# Fitting an antibody to the arginines of a phage head closure protein

One arginine stands out on this face of the phage head closure protein: it sits on a strand near the start of the chain, where both chains of a designed antibody Fv meet it.

Target: MKAGQLRDRITILKREITQKPHGGEKYSWKDFITVRATVKFASGKYEETNMEYAHNQVNKVTIYYRSAIKREMRVRYNNEVYQINSINPDQANNMMTLTIELVNE

Starting design: VH: QVQLVQSGAEVKKPGSSVKVSCKASGGTSDDYEIHWVRQAPGQGLEWMGIIGMPDGTTYYNQRFKGRVTITADESTSTAYMELSSLRSEDTAVYYCARTDPEISGEGYLEVWGQGTLVTVSS VL: DIVMTQTPLSLSVTPGQPASISCRSSQSLDERNAGAALHWYLQKPGQSPQLLIYEVSNRASGVPDRFSGSGSGTDFTLKISRVEAEDVGVYYCMQDLERPYTFGQGTKLEIK

Predicted starting complex, target first:
């Protein structure tokens, strides 16, 4: 991907913890920040030569570097919510790459 | 209400440097960017660079690389832009500006400082 | 760098009449799923710039609905359906698709 052209947008979600009226805790996801990104999804293609099905393809999101984005946060893109499996910073180029996976809940 | 307040006007000699401050107040987010934009008299706007708050990560317009240093003081919510080796063509109003972190995009410069006039003359 | 070119550089408009300002970019500003990385600012005399329109067509808070934006790819337009005296100033388009972010050269709007 060519640095400097981020044609997608993603929203980072942060967990909020609230107290229920009768005790206990409720978790909800709140919008934290929306940023420009490059989103690369696996095609979902199955390799015919090996008769194997590739599931849980790794999806990557490249954004400008932001230390406030943490692994416990989530990504919303195209009305789908993804968990962040890893963060690979590249501070020398002012970028970072998130490896994300669709959340099934 | 987010506000950006800049330091006062400065008169400088060629070859010296200037450091302009930009204090942010009134926001509810700990994570935002401060952009620096300048405007020479009677001219248009020129984007100089950006700093992320609170981590201090910077990006500079290559036109100014080597002469511009942008820094931040997290404890006071203040960003600084220092321009060195001043020339007469650096005479301009220098603005800081920021996005609202709850709004998408990085070029949504919704809040602007009042501007700081820097005059470079011999 | 992405070069932004505005036309006209100056226009004079009778109050109550429409105005139209064109912005052209040297590269497409389109985003993958819709819209484009193109914004409009107004700098009134003696003031700092203020955000007017973001993402081509969305009005910033407090901006009257007589302001509208349109366009895609490399061609964008800001329209004012009925110019009022408070609209005087210099209008800038700006792209944030790619750093360094760049502005058009500005369009000065005058009354009369």

That arginine is target R9, and target R7, R36 and R66 share the site. Binder residues are marked HC (heavy chain) or LC (light chain) and numbered sequentially along each chain, not by an antibody scheme. Every structure and change in binding here is computed, with nothing measured in the lab. Each step modifies the running best, initially the starting design.

## The light chain loops and their neighbours

Problem 1. LC E31, in CDR-L1, forms salt bridges with target R9 and R36. Does LC E31G make this a better binder?

Solution. No, it is predicted to be a far worse one, and is dropped. The variant has no reliable pose. Glycine probably hurts by removing a charge partner for the arginines, and may also loosen the loop.

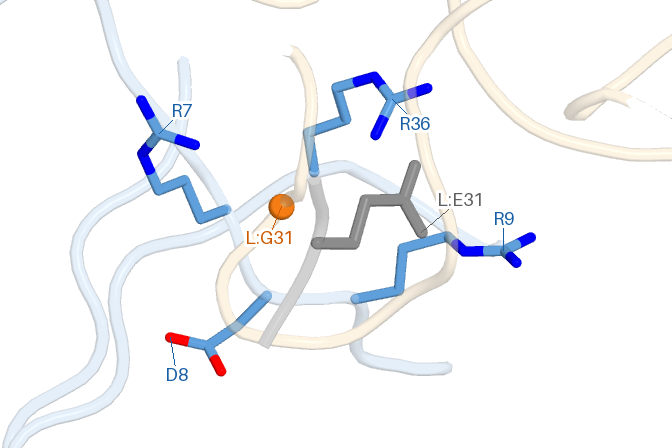
LC E31G beside target R7, D8, R9 and R36, with the old side chain gray, the new one orange and target residues blue. Dashes in these pictures mark polar contacts in a single prediction; some don't hold up in repeat predictions, and the text doesn't count them.

Problem 2. HC Y108 hydrogen-bonds to target R9, LC N33 hydrogen-bonds to target Y77 and N78, and LC E55 pairs with target R9 and R36. Would adopting HC Y108H, LC N33V and LC E55S improve our hit?

Solution. No, the prediction is a large setback, so we leave them behind. The pose becomes uncertain. Lost polar contacts are a plausible cause, but this step cannot divide the blame.

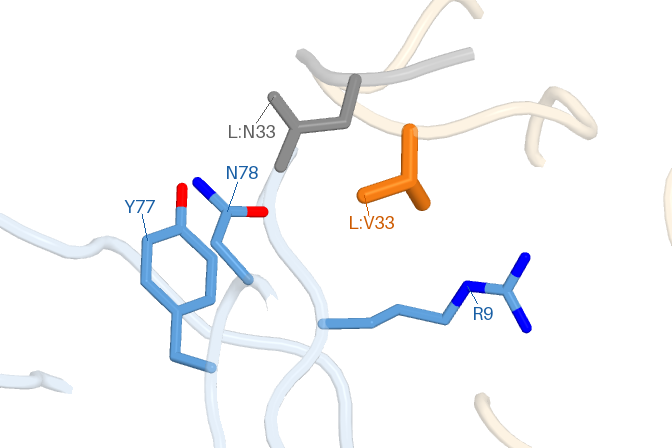
LC N33V beside target R9, Y77 and N78.

Problem 3. HC Y59, in CDR-H2, grazes target N94, while LC Q27 hydrogen-bonds to target Q5. Should we expect HC Y59R with LC Q27N to keep, gain or lose binding?

Solution. The pair is likely to lose a great deal, and is set aside. No dependable pose emerges. Asparagine may fall short of target Q5, or another arginine may be unwelcome near so positive a surface.

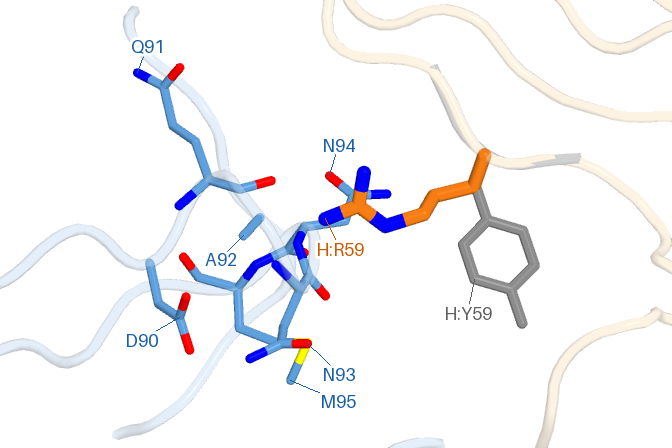
HC Y59R beside the target stretch from D90 to M95.

Problem 4. LC R99, in CDR-L3, rests against target Y64. Does LC R99Y make a better binder?

Solution. No, a worse one by prediction, so arginine stays. Tyrosine might seem a natural partner for another ring, but without a trustworthy pose the contacts cannot explain the loss.

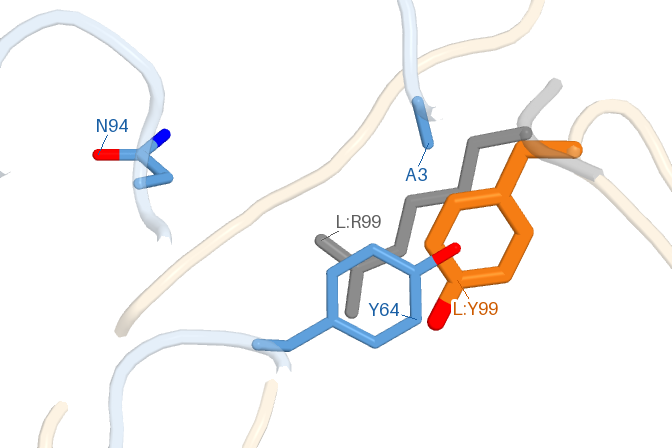
LC R99Y beside target A3, Y64 and N94.

## Acidic residues near target R66 and R7

Problem 5. HC E106, in CDR-H3, lies against target Y64 and pairs with target R66. LC D30 bonds through its backbone to target R7, and LC D96 holds target R36 by backbone hydrogen bond and salt bridge. Would switching to HC E106V, LC D30Q and LC D96Q be an improvement?

Solution. No, it is a severe computed setback, and we keep the acids. The variant cannot be placed reliably. Each substitution removes a negative charge, which probably suits this basic site poorly.

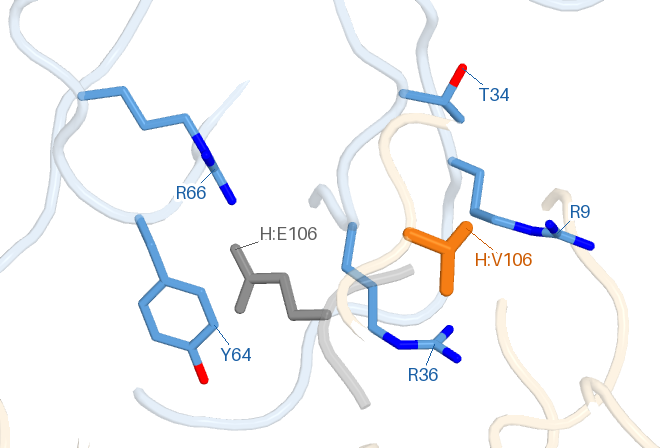
HC E106V beside target R9, T34, R36, Y64 and R66.

Problem 6. HC E33, in CDR-H1, forms a salt bridge with target R66, and HC D55, in CDR-H2, hydrogen-bonds to the backbone and side chain of target S67. Is HC E33W with HC D55Q expected to keep, gain or lose binding?

Solution. It is likely to lose binding, and is not kept. The pose is unresolved. A bulky ring cannot replace a salt bridge, and glutamine may overshoot the serine; either could be responsible.

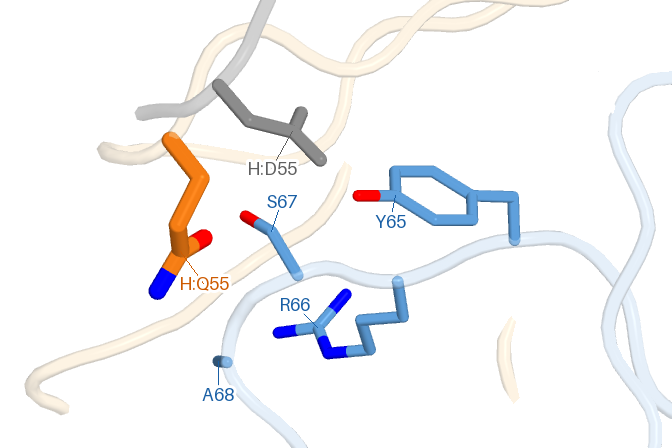
HC D55Q beside target Y65, R66, S67 and A68.

Problem 7. Recall that LC D30 meets target R7 through its backbone. Does LC D30E make a better binder?

Solution. No, it is predicted to be about the same, so aspartate stays. The backbone bond survives, as does the charge, which may explain the tolerance. Elsewhere, LC N33 gains a hydrogen bond to the backbone of target R9, while HC Y108 loses its bond to that residue.

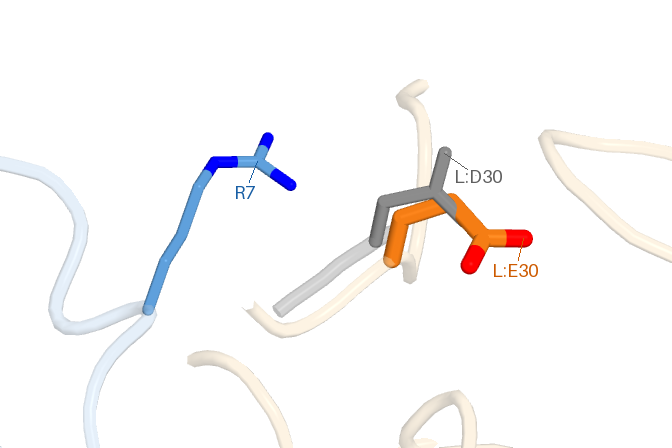
LC D30E beside target R7.

## Around target N94 and N78

Problem 8. HC T58, in CDR-H2, only brushes target N94. Would swapping the running best for the HC T58V variant improve our hit?

Solution. No, it is modelled as a lateral change, and is not adopted. Valine hydrogen-bonds to target N94 through its backbone, suggesting that the threonine hydroxyl matters little.

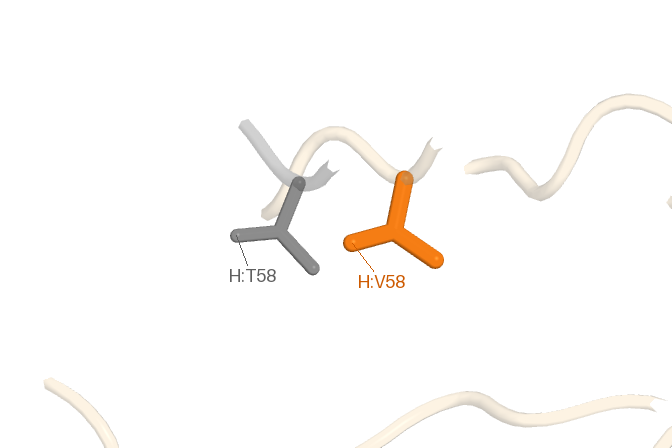
HC T58V, with no target residue close enough to draw.

Problem 9. HC E106 contacts target Y64 and R66, and LC N33 bonds to target Y77 and N78. Would you expect HC E106W with LC N33V to keep, gain or lose binding?

Solution. It is likely to lose heavily, and the running best stands. There is no convincing pose. Both substitutions put hydrophobic groups where polar ones had partners, so either may be costly.

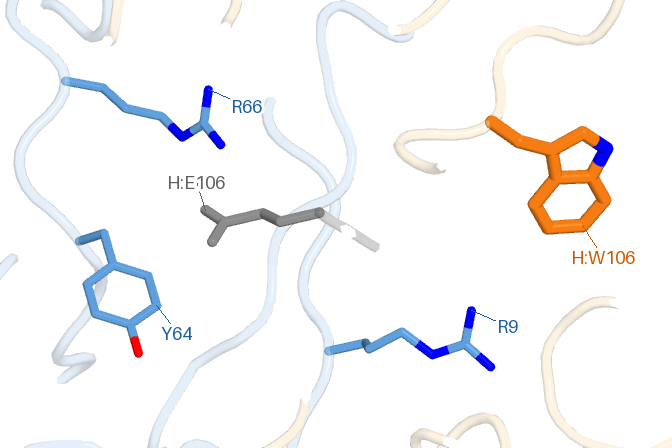
HC E106W beside target R9, Y64 and R66.

Problem 10. Now take LC N33 alone, with its hydrogen bonds to target Y77 and N78. Does LC N33L make a better binder?

Solution. No, a far worse one in the prediction, so asparagine remains. The pose is again uncertain. Leucine is similar in size but has no amide, so hydrogen bonding appears important here, consistent with both variants carrying LC N33V.

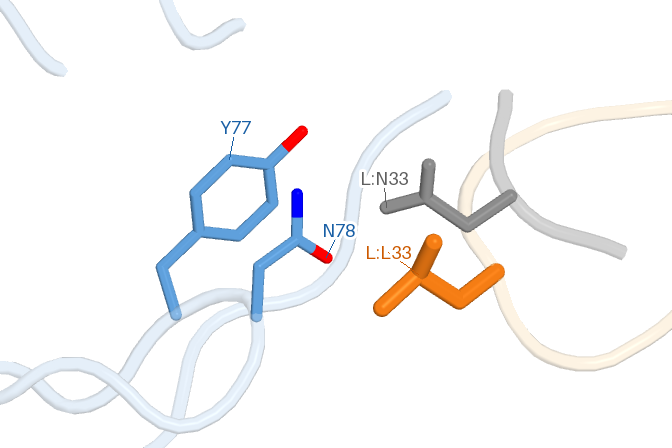
LC N33L beside target Y77 and N78.

## CDR-H3, CDR-L3 and the strand from target F32 to R36

Problem 11. HC P101, in CDR-H3, leans on target I33. Would moving to HC P101S improve our hit?

Solution. No, the computed change is lateral, and proline stays. Serine finds no lasting contact, while LC R99 gains a hydrogen bond to target N94. The proline's packing seems dispensable.

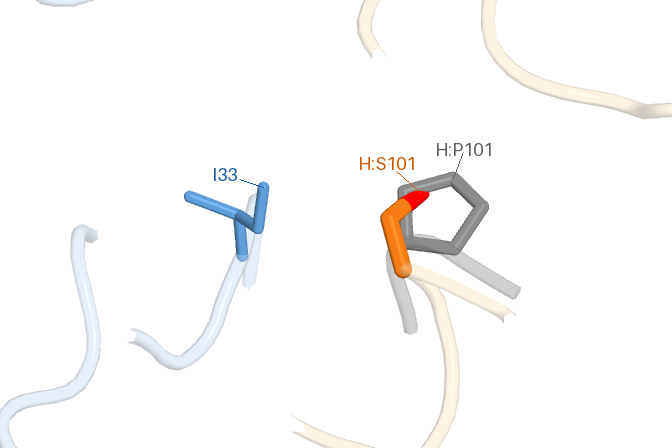
HC P101S beside target I33.

Problem 12. HC G105 skims target T34, and LC Y101 scarcely reaches target Y64. Is HC G105Y with LC Y101F expected to keep, gain or lose binding?

Solution. It is likely to gain binding, and becomes the running best. HC Y105 still only skims target T34, and LC F101 has no steady partner. However, LC D96 now packs against target R36, LC L97 bonds backbone to backbone with target L6, and LC R99 hydrogen-bonds to target N94. The benefit may be indirect, through better-seated loops, and neither substitution can claim it alone.

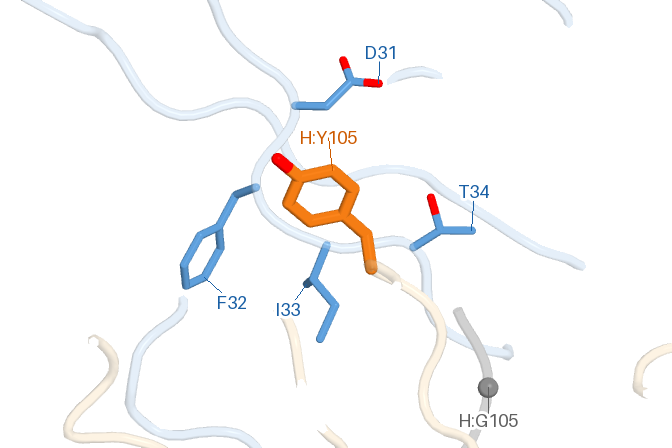
HC G105Y beside target D31, F32, I33 and T34.

Problem 13. HC Y105 grazes target T34, LC D96 pairs with target R36, and LC R99 touches target Y64 and N94. Do HC Y105G, LC D96W and LC R99G make a better binder?

Solution. No, a far worse one is predicted, and all are discarded. No pose is reliable. Tryptophan may crowd target R36 while removing its charge partner, and the glycines may slacken their loops.

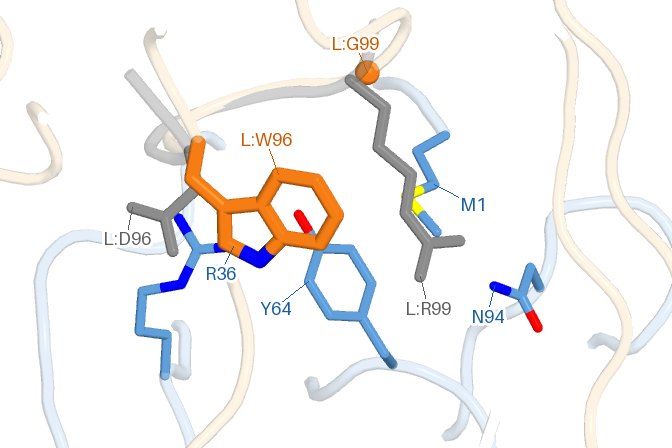
LC D96W and LC R99G beside target M1, R36, Y64 and N94.

Problem 14. In the running best, HC S104 has no stable target contact. Would swapping in HC S104K improve our hit?

Solution. Yes, it is a predicted improvement, and we carry it forward. Lysine lies against target F32, and both it and HC E106 form backbone-to-backbone hydrogen bonds with target T34. The lysine makes no salt bridge, so the gain probably comes from its long hydrocarbon stem and from the loop settling along the strand.

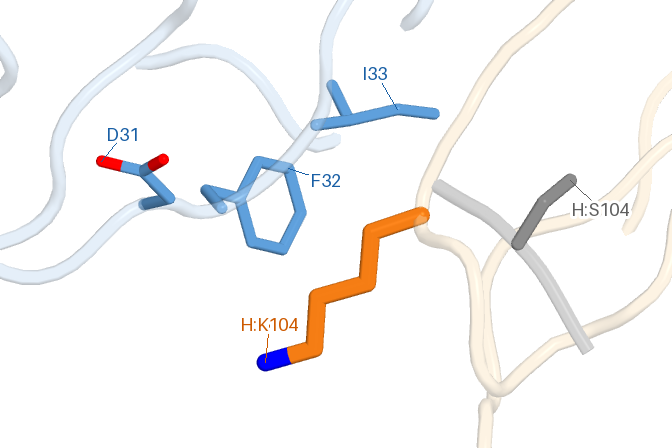
HC S104K beside target D31, F32 and I33.

Problem 15. LC A37, in CDR-L1, just reaches target R36, which LC D96 holds by salt bridge and backbone bond. Should LC A37E with LC D96I keep, gain or lose binding?

Solution. It is expected to lose a great deal, and is rejected. LC E37 pairs with target R9, and LC I96 keeps the backbone bond. Both pack against target R36, but that arginine loses its salt bridges to LC positions 31, 55 and 96. Packing apparently cannot stand in for charge pairing there.

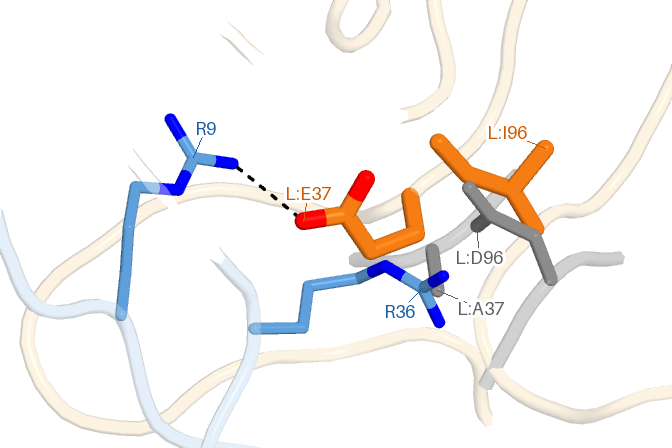
LC D96I and LC A37E beside target R9 and R36.

Problem 16. HC Y59 brushes target N94, HC Y105 now rests on target R9 and T34, and LC D96 pairs with target R36. Do HC Y59L, HC Y105I and LC D96E make a better binder?

Solution. Yes, by prediction they do, giving a new running best. HC L59 packs against target N94, HC I105 stays on target T34, and LC E96 bridges target R9 and R36, although LC E55 lets go of the latter. Glutamate's extra reach is a plausible explanation, but no variant isolates it.

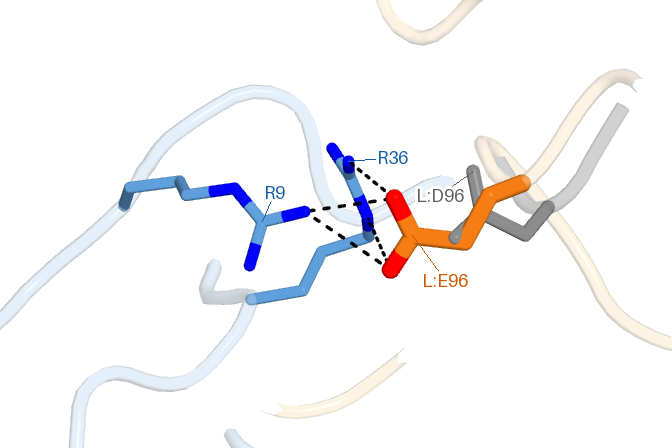
LC D96E beside target R9 and R36.

## The whole interface

That variant is the best overall, predicted to bind far better than the start. It differs by HC Y59L, HC S104K, HC G105I, LC D96E and LC Y101F.

Final design: VH: QVQLVQSGAEVKKPGSSVKVSCKASGGTSDDYEIHWVRQAPGQGLEWMGIIGMPDGTTLYNQRFKGRVTITADESTSTAYMELSSLRSEDTAVYYCARTDPEIKIEGYLEVWGQGTLVTVSS VL: DIVMTQTPLSLSVTPGQPASISCRSSQSLDERNAGAALHWYLQKPGQSPQLLIYEVSNRASGVPDRFSGSGSGTDFTLKISRVEAEDVGVYYCMQELERPFTFGQGTKLEIK

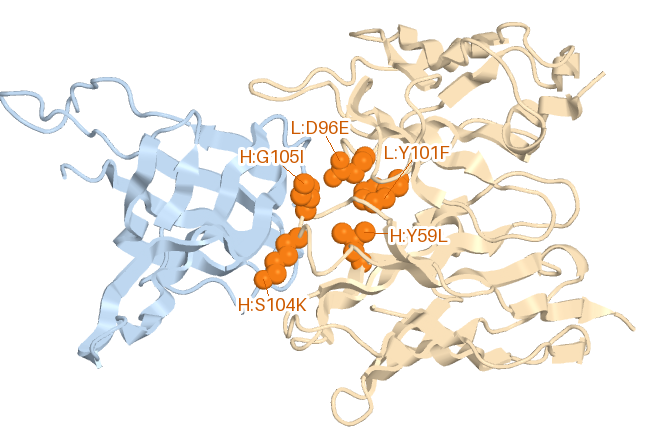
The final complex, with the target pale blue, the binder pale orange and side chains that differ from the start as orange spheres.

What does this target want? The predictions favor acids facing its arginines: LC E31, E55 and E96 at target R9 and R36, and HC D31, E33 and E106 at target R66. Single substitutions support glutamate at LC 31, asparagine at LC 33 and arginine at LC 99. The case for the other acids rests on combined substitutions or on contacts alone.

The predictions also favor lysine at HC 104, with the CDR-H3 backbone paired to target T34. Hydrophobic residues at HC 59, HC 105 and LC 101 accompany gains, though only in combination, while HC 58, HC 101 and LC 30 tolerate the changes tried. For predicted binding, avoid stripping negative charge from around target R9, R36 and R66, or trading the amide of LC N33 for a hydrophobic side chain.